Mutating a minibinder against a RelE/ParE family toxin

The target is a bacterial RelE/ParE family toxin from a type II toxin-antitoxin system.

Target sequence: MKKIRAVFYKTTGGIEPVREFLKEHSAPDKRIVGADIATVEFGWPIGMPTCKPLGEGLWEVRSNISDGRIVRIIFCIINGQMILLHGFIKKDRKTPKVDLDLAKHRKKELQ

Starting binder: MKEVEELAKKLTDEELEEVKKYVAYEYKRHRREAKEEGKPILPFEELSDKDKFAILIQAVIIYMVNNGISIDFSLEPLVNQ

Modelled complex:
């Protein structure tokens, strides 16, 4: 039933940065983010509000969590997998260059 | 829309009625994001099929996750910790 499968990007040292980022949050907040990622898994390709294209084969899923915060997860699609590259908390309307550059670097490593 | 229908088949009529509240919430979120992006605010009925699909499937998925209805999604182990 899923269209694609979400997997965590893994560093050469075996660390999954998005998994570690999500672990920092409460169970209710993780559930919100998990549900939004599941929406992409079942519905891909999918538009706003769920996914925002960032260009260069990158997309962003946004989740409204507690205390008015917005979690942003940048991902790419490779071989039918939704690779979760980078997660951070929204400070700006636009995706910060530093977060976008990190995701681009990680995507390039997978190619 | 096949994907929404397949997920909705797992729900009772009472549960589907509750999903309508999630649809309203997700549509409100769509309006907020459209305003933030400087895009026109459209009634749900006038949205593209792609945007309608996104709102509907998101509402169903979030309802099921919030109510412990299994949908076998990849992050399920993480969110249950």

Every structure and outcome here is computed rather than measured.

Problem: The binder's loop residue D72 makes a backbone hydrogen bond to target K2. What does D72→G do?

Solution: It is expected to help, and the variant becomes the parent sequence, the basis for the next step. The hydrogen bond survives, as it needs no side chain. Glycine may let the loop bend more easily, though the contacts alone don't explain the gain.

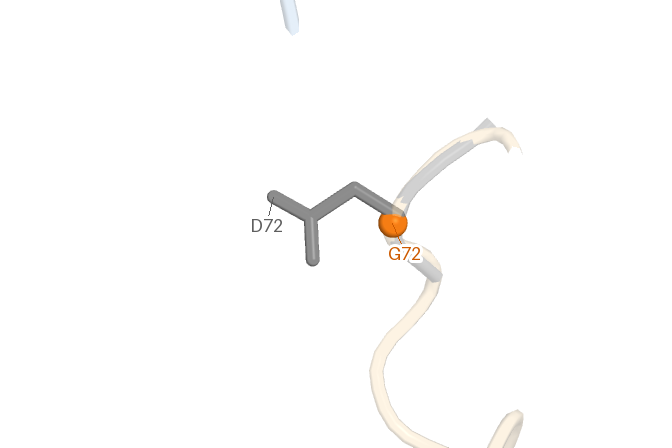
D72→G, with the old side chain gray and the new residue orange; target residues, blue in close-ups, are too distant to appear here. In every panel, a dashed line is a polar contact in that particular model; the text goes by what most predictions agree on, which may be fewer bonds.

Problem: In the same loop, I71 rests on target F42, F73 on target G34 and A38, and L75 on target F8, I37 and L84. How do I71→M, F73→I and L75→V fare together?

Solution: They underperform badly in silico and are dropped. The binder can no longer be placed reliably on the target. All three residues remain hydrophobic, so shape probably matters, but no single mutation can be blamed.

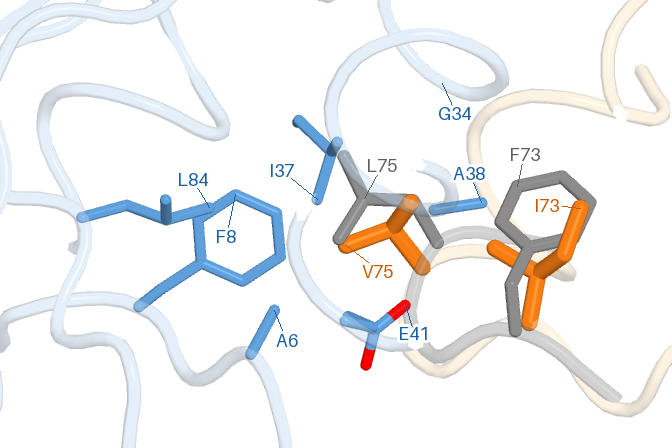
L75→V and F73→I near target F8, G34, I37, A38 and L84.

Problem: I62, in the binder's third helix, only grazes target A35 and D36. What happens with I62→S?

Solution: The mutation is computed to be favorable and is kept. Serine also makes little contact, but binder R29 gains a salt bridge to target D36 and a hydrogen bond to the backbone of target R62. A small polar neighbor may leave room for that charge pair.

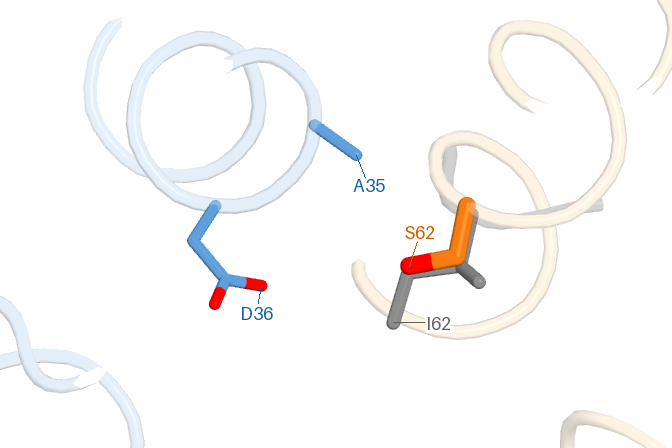
I62→S beside target A35 and D36.

Problem: In the same helix, I57 leans on target F42. Does I57→L make a difference?

Solution: It outperforms the parent sequence in silico and is carried forward. Leucine reaches target T39 as well as F42. Its branch sits one carbon farther from the backbone, which likely fits this surface better.

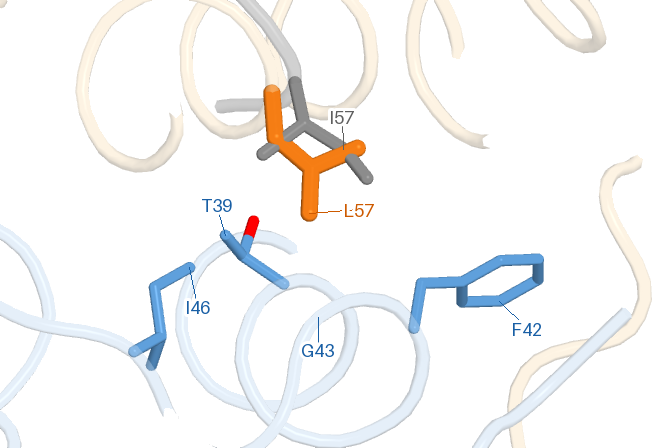
I57→L among target T39, F42, G43 and I46.

Problem: Along the third helix, D51 skims target G47 and M48, I61 covers target A35, A38, T39 and F42, and S62 grazes target A35 and D36. What about D51→Y, I61→T and S62→V?

Solution: The set is computed to be neutral and is not kept. Y51 packs against target M48 and P49, and V62 against target A35, while T61 gives up target T39 and F42. Gains and losses may cancel.

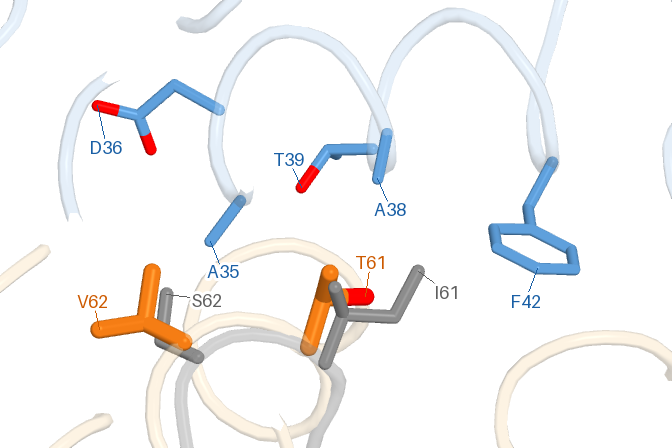
I61→T and S62→V near target A35, D36, A38, T39 and F42.

Problem: Q58, midway along the third helix, hydrogen bonds to target D36, T39 and T50. What follows from Q58→E?

Solution: It is expected to hurt severely, so the parent sequence stands. No dependable binding arrangement emerges. Glutamate has glutamine's shape but lacks its hydrogen bond donor, and its negative charge probably repels target D36.

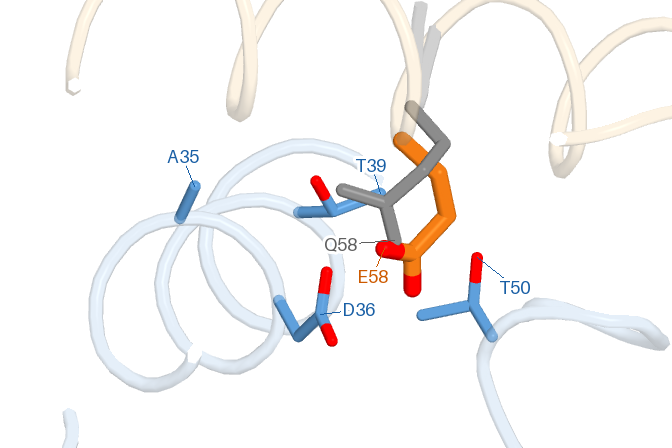
Q58→E laid onto the earlier design's pose, with target A35, D36, T39 and T50.

Problem: Binder L57 lies against target T39 and F42. How does L57→N compare?

Solution: It is computed to be strongly unfavorable and is discarded. Asparagine holds no lasting contact with the target. Although close to leucine in size, its polar amide is presumably a poor partner for the ring of target F42.

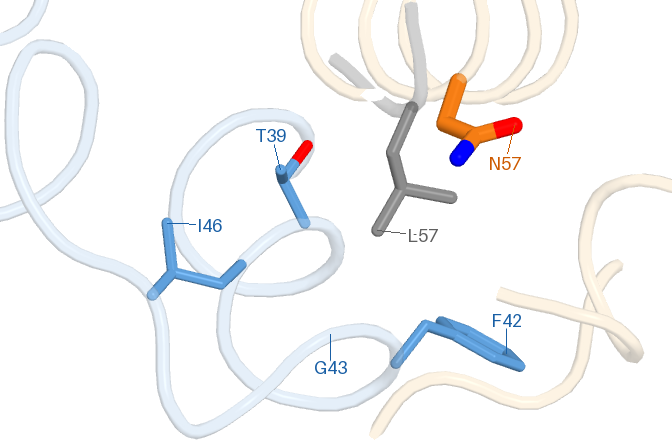
L57→N with target T39, F42, G43 and I46.

Problem: R29, in the binder's second helix, engages target D36, P49 and R62. Binder F53 sits on target G43, and binder G72 bonds to target K2. What do R29→T, F53→Y and G72→Q do?

Solution: Together they underperform in silico and are left behind. T29 loses steady contact and Y53 only brushes the target, while Q72 keeps the backbone bond. Losing arginine's reach and charge is a plausible cause, though this step doesn't isolate it.

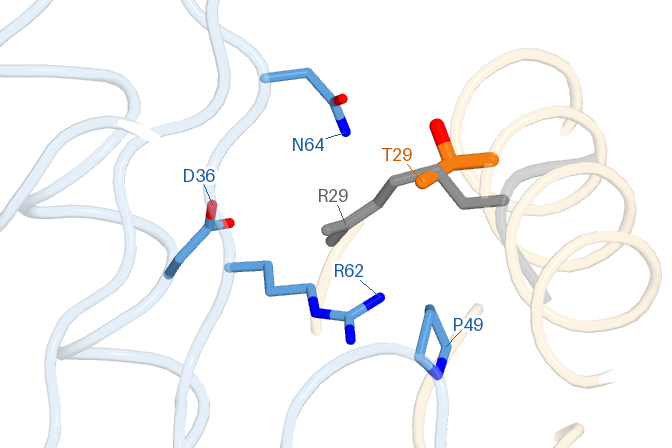
R29→T near target D36, P49, R62 and N64.

Problem: E33, also in the second helix, touches target P49 and forms a salt bridge with target R62. What comes of E33→F?

Solution: The prediction is about the same, and E33 stays. The ring lies against target M48, P49 and R62, so new packing may offset the lost salt bridge.

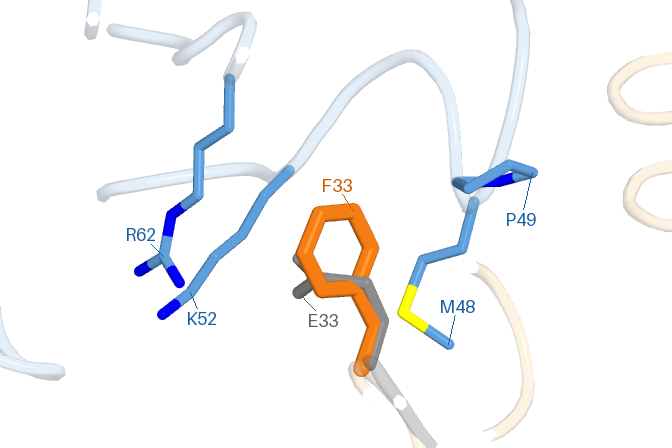
E33→F among target M48, P49, K52 and R62.

Problem: The binder's L75 nestles against target F8, I37 and L84. Does L75→I change things?

Solution: It performs comparably in silico and is not adopted. Isoleucine retains only target F8, while binder L78 picks up target K23. The position seems to tolerate another hydrophobic side chain of equal size.

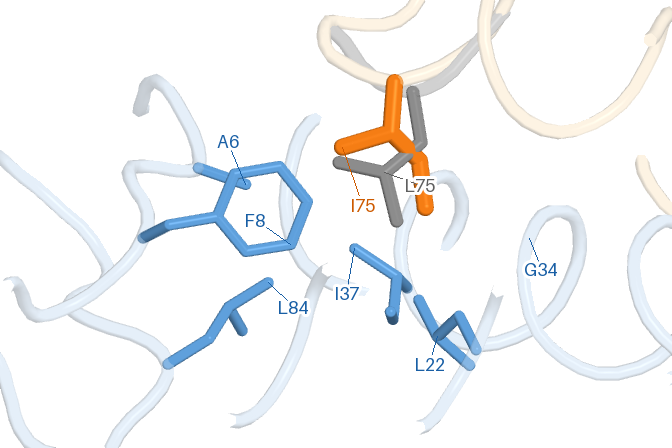
L75→I near target F8, I37 and L84.

Problem: The binder's F73 lies over target G34 and A38. What is the effect of F73→P?

Solution: The mutation is expected to hurt and is dropped. Proline makes no stable contact, and binder G72 and S74 lose their hydrogen bonds to target K2. The small target residues probably leave a space that a large ring fills, and proline may also distort the loop.

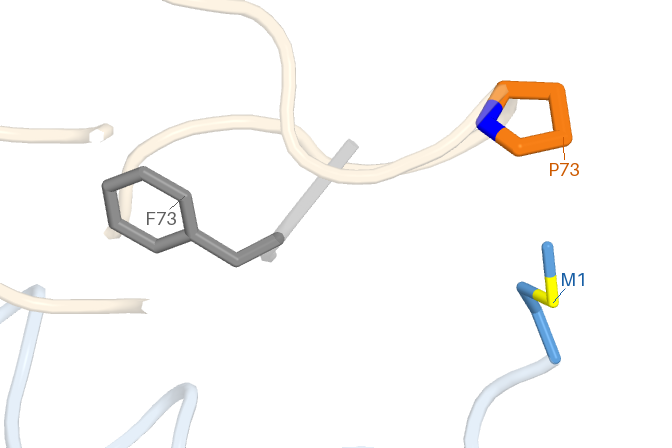
F73→P with target M1, the old binder laid onto the new pose.

Problem: In the second helix, H30 touches target M48 and P49, while E36 pairs with target R62 and touches target R93. Binder F73 covers target G34 and A38. How do H30→Y, E36→R and F73→L fare?

Solution: This variant underperforms by a wide margin in silico and is set aside. Y30 keeps only target P49, and L73 only target A38. R36 makes a backbone hydrogen bond to target R93 but brings positive charge near target R62. Repulsion and thinner packing may both contribute.

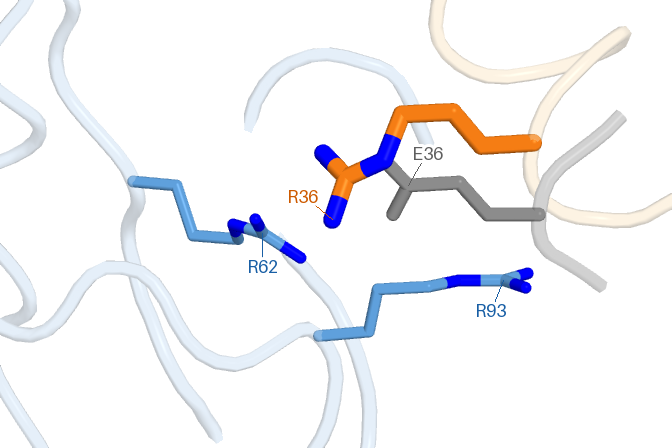
E36→R beside target R62 and R93.

Problem: Binder L57 still contacts target T39 and F42. What about L57→T?

Solution: A large penalty is computed, and leucine stays. Threonine touches target T39 and I46 but misses F42. Taken with isoleucine and asparagine, this suggests that the position needs enough hydrophobic bulk to cover that ring.

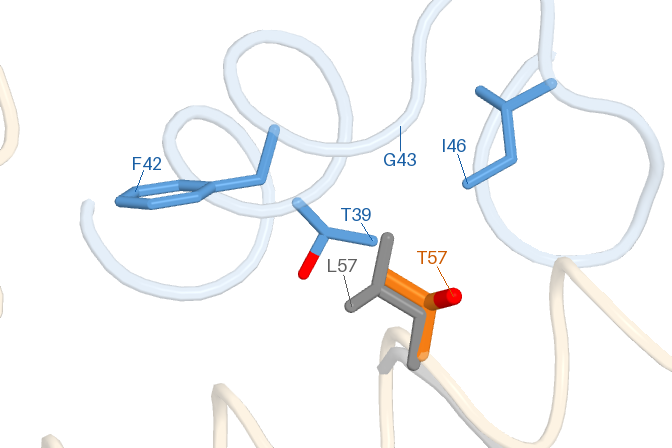
L57→T with target T39, F42, G43 and I46.

Problem: L7, in the binder's first helix, makes only slight contact with target F42. What does L7→W bring?

Solution: It is computed to be unfavorable and is not kept. Tryptophan finds no consistent partner, and binder E3 loses its salt bridge to target K3. The bulky ring may shift the helix.

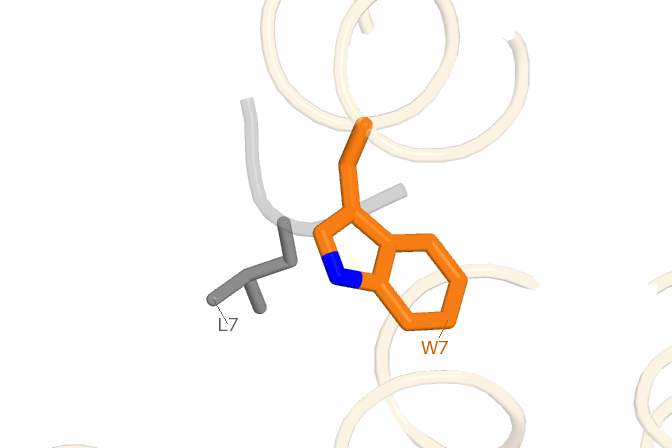
L7→W, with the old binder laid onto the new pose.

Problem: V79, in the binder's fourth helix, rests against target K30 and R31. How does V79→D do?

Solution: It underperforms in silico, so valine remains. Despite the nearby positive charges, aspartate makes no lasting contact, and binder S74 loses backbone hydrogen bonds with target A6 and E41. Valine probably uses the nonpolar stems of the lysine and arginine, which suit aspartate poorly.

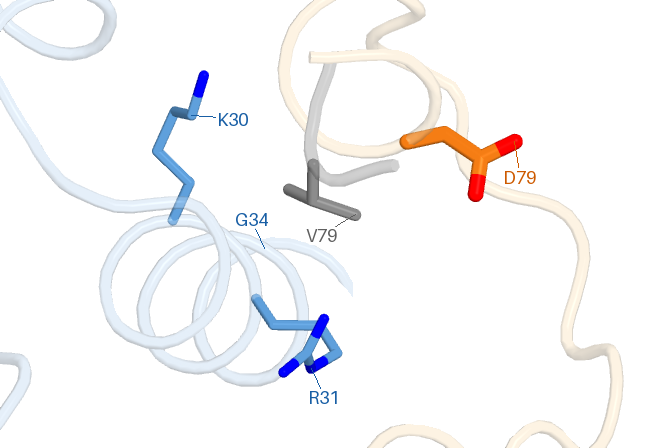
V79→D near target K30, R31 and G34.

Problem: Binder D51 skims target G47 and M48, binder Q58 bonds to target D36, T39 and T50, and binder L75 meets target F8, I37 and L84. What happens with D51→L, Q58→K and L75→F?

Solution: The combination is expected to hurt and is discarded. L51 reaches target P49, and F75 adds target A6 and V7. K58 forms a salt bridge with target D36, while binder R29 loses target D36, P49 and R62. Lysine may displace the arginine, though the other mutations could share the blame.

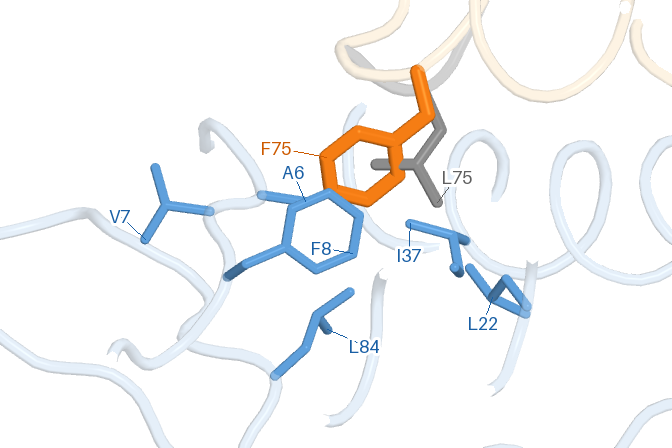
L75→F among target A6, V7, F8, L22, I37 and L84.

Problem: Binder E26 grazes target P49, binder A54 sits on target I46 and G47, and binder Q58 bonds to target D36, T39 and T50. What do E26→Q, A54→S and Q58→A do?

Solution: They outperform the parent sequence in silico and are kept. Q26 still grazes target P49, S54 retains target I46, and A58 gives up the hydrogen bonds, while binder A34 gains target M48. These contacts don't readily explain the result. Removing a negative charge near target D36 might help, but no mutation can be credited alone.

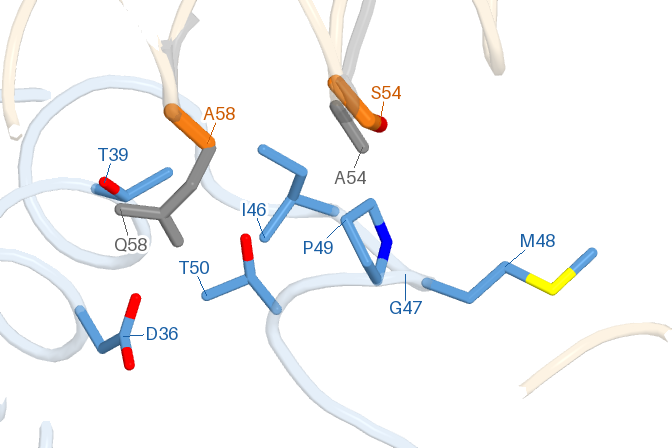
A54→S and Q58→A near target D36, T39, I46, G47 and T50.

That variant is the best overall and far outperforms the start in silico. It carries E26→Q, A54→S, I57→L, Q58→A, I62→S and D72→G, and its interface is predicted with confidence.

Final binder: MKEVEELAKKLTDEELEEVKKYVAYQYKRHRREAKEEGKPILPFEELSDKDKFSILLAAVISYMVNNGISIGFSLEPLVNQ

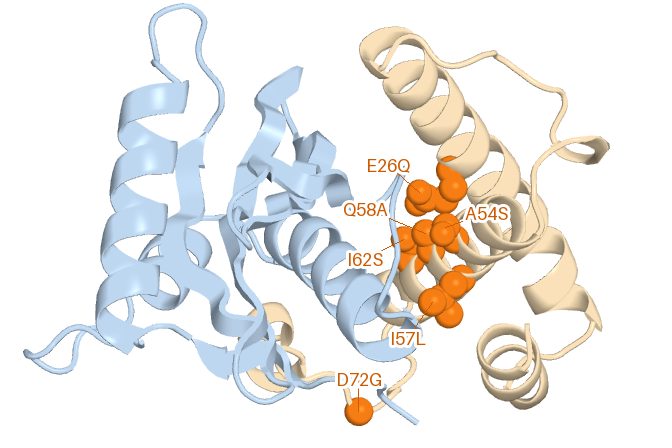
The final complex, with the target pale blue, the binder pale orange and side chains that differ from the start as orange spheres.

The predictions favor a binder that covers the target helix from K30 to G43 with hydrophobic side chains: leucine at 57 and isoleucine at 61 against target T39 and F42, phenylalanine at 73 over target G34 and A38, and valine at 79 along target K30 and R31. In the binder's loop, they favor glycine at 72 and accept leucine or isoleucine at 75, with S74 supplying hydrogen bonds. Charge pairs complete the modelled interface, binder R29 with target D36 and binder E36 with target R62.

Near target D36, the best design has small, uncharged residues at binder positions 58 and 62. The predictions argue against charge at 58, especially glutamate, and against polar residues at 57, proline at 73, aspartate at 79 and tryptophan at 7.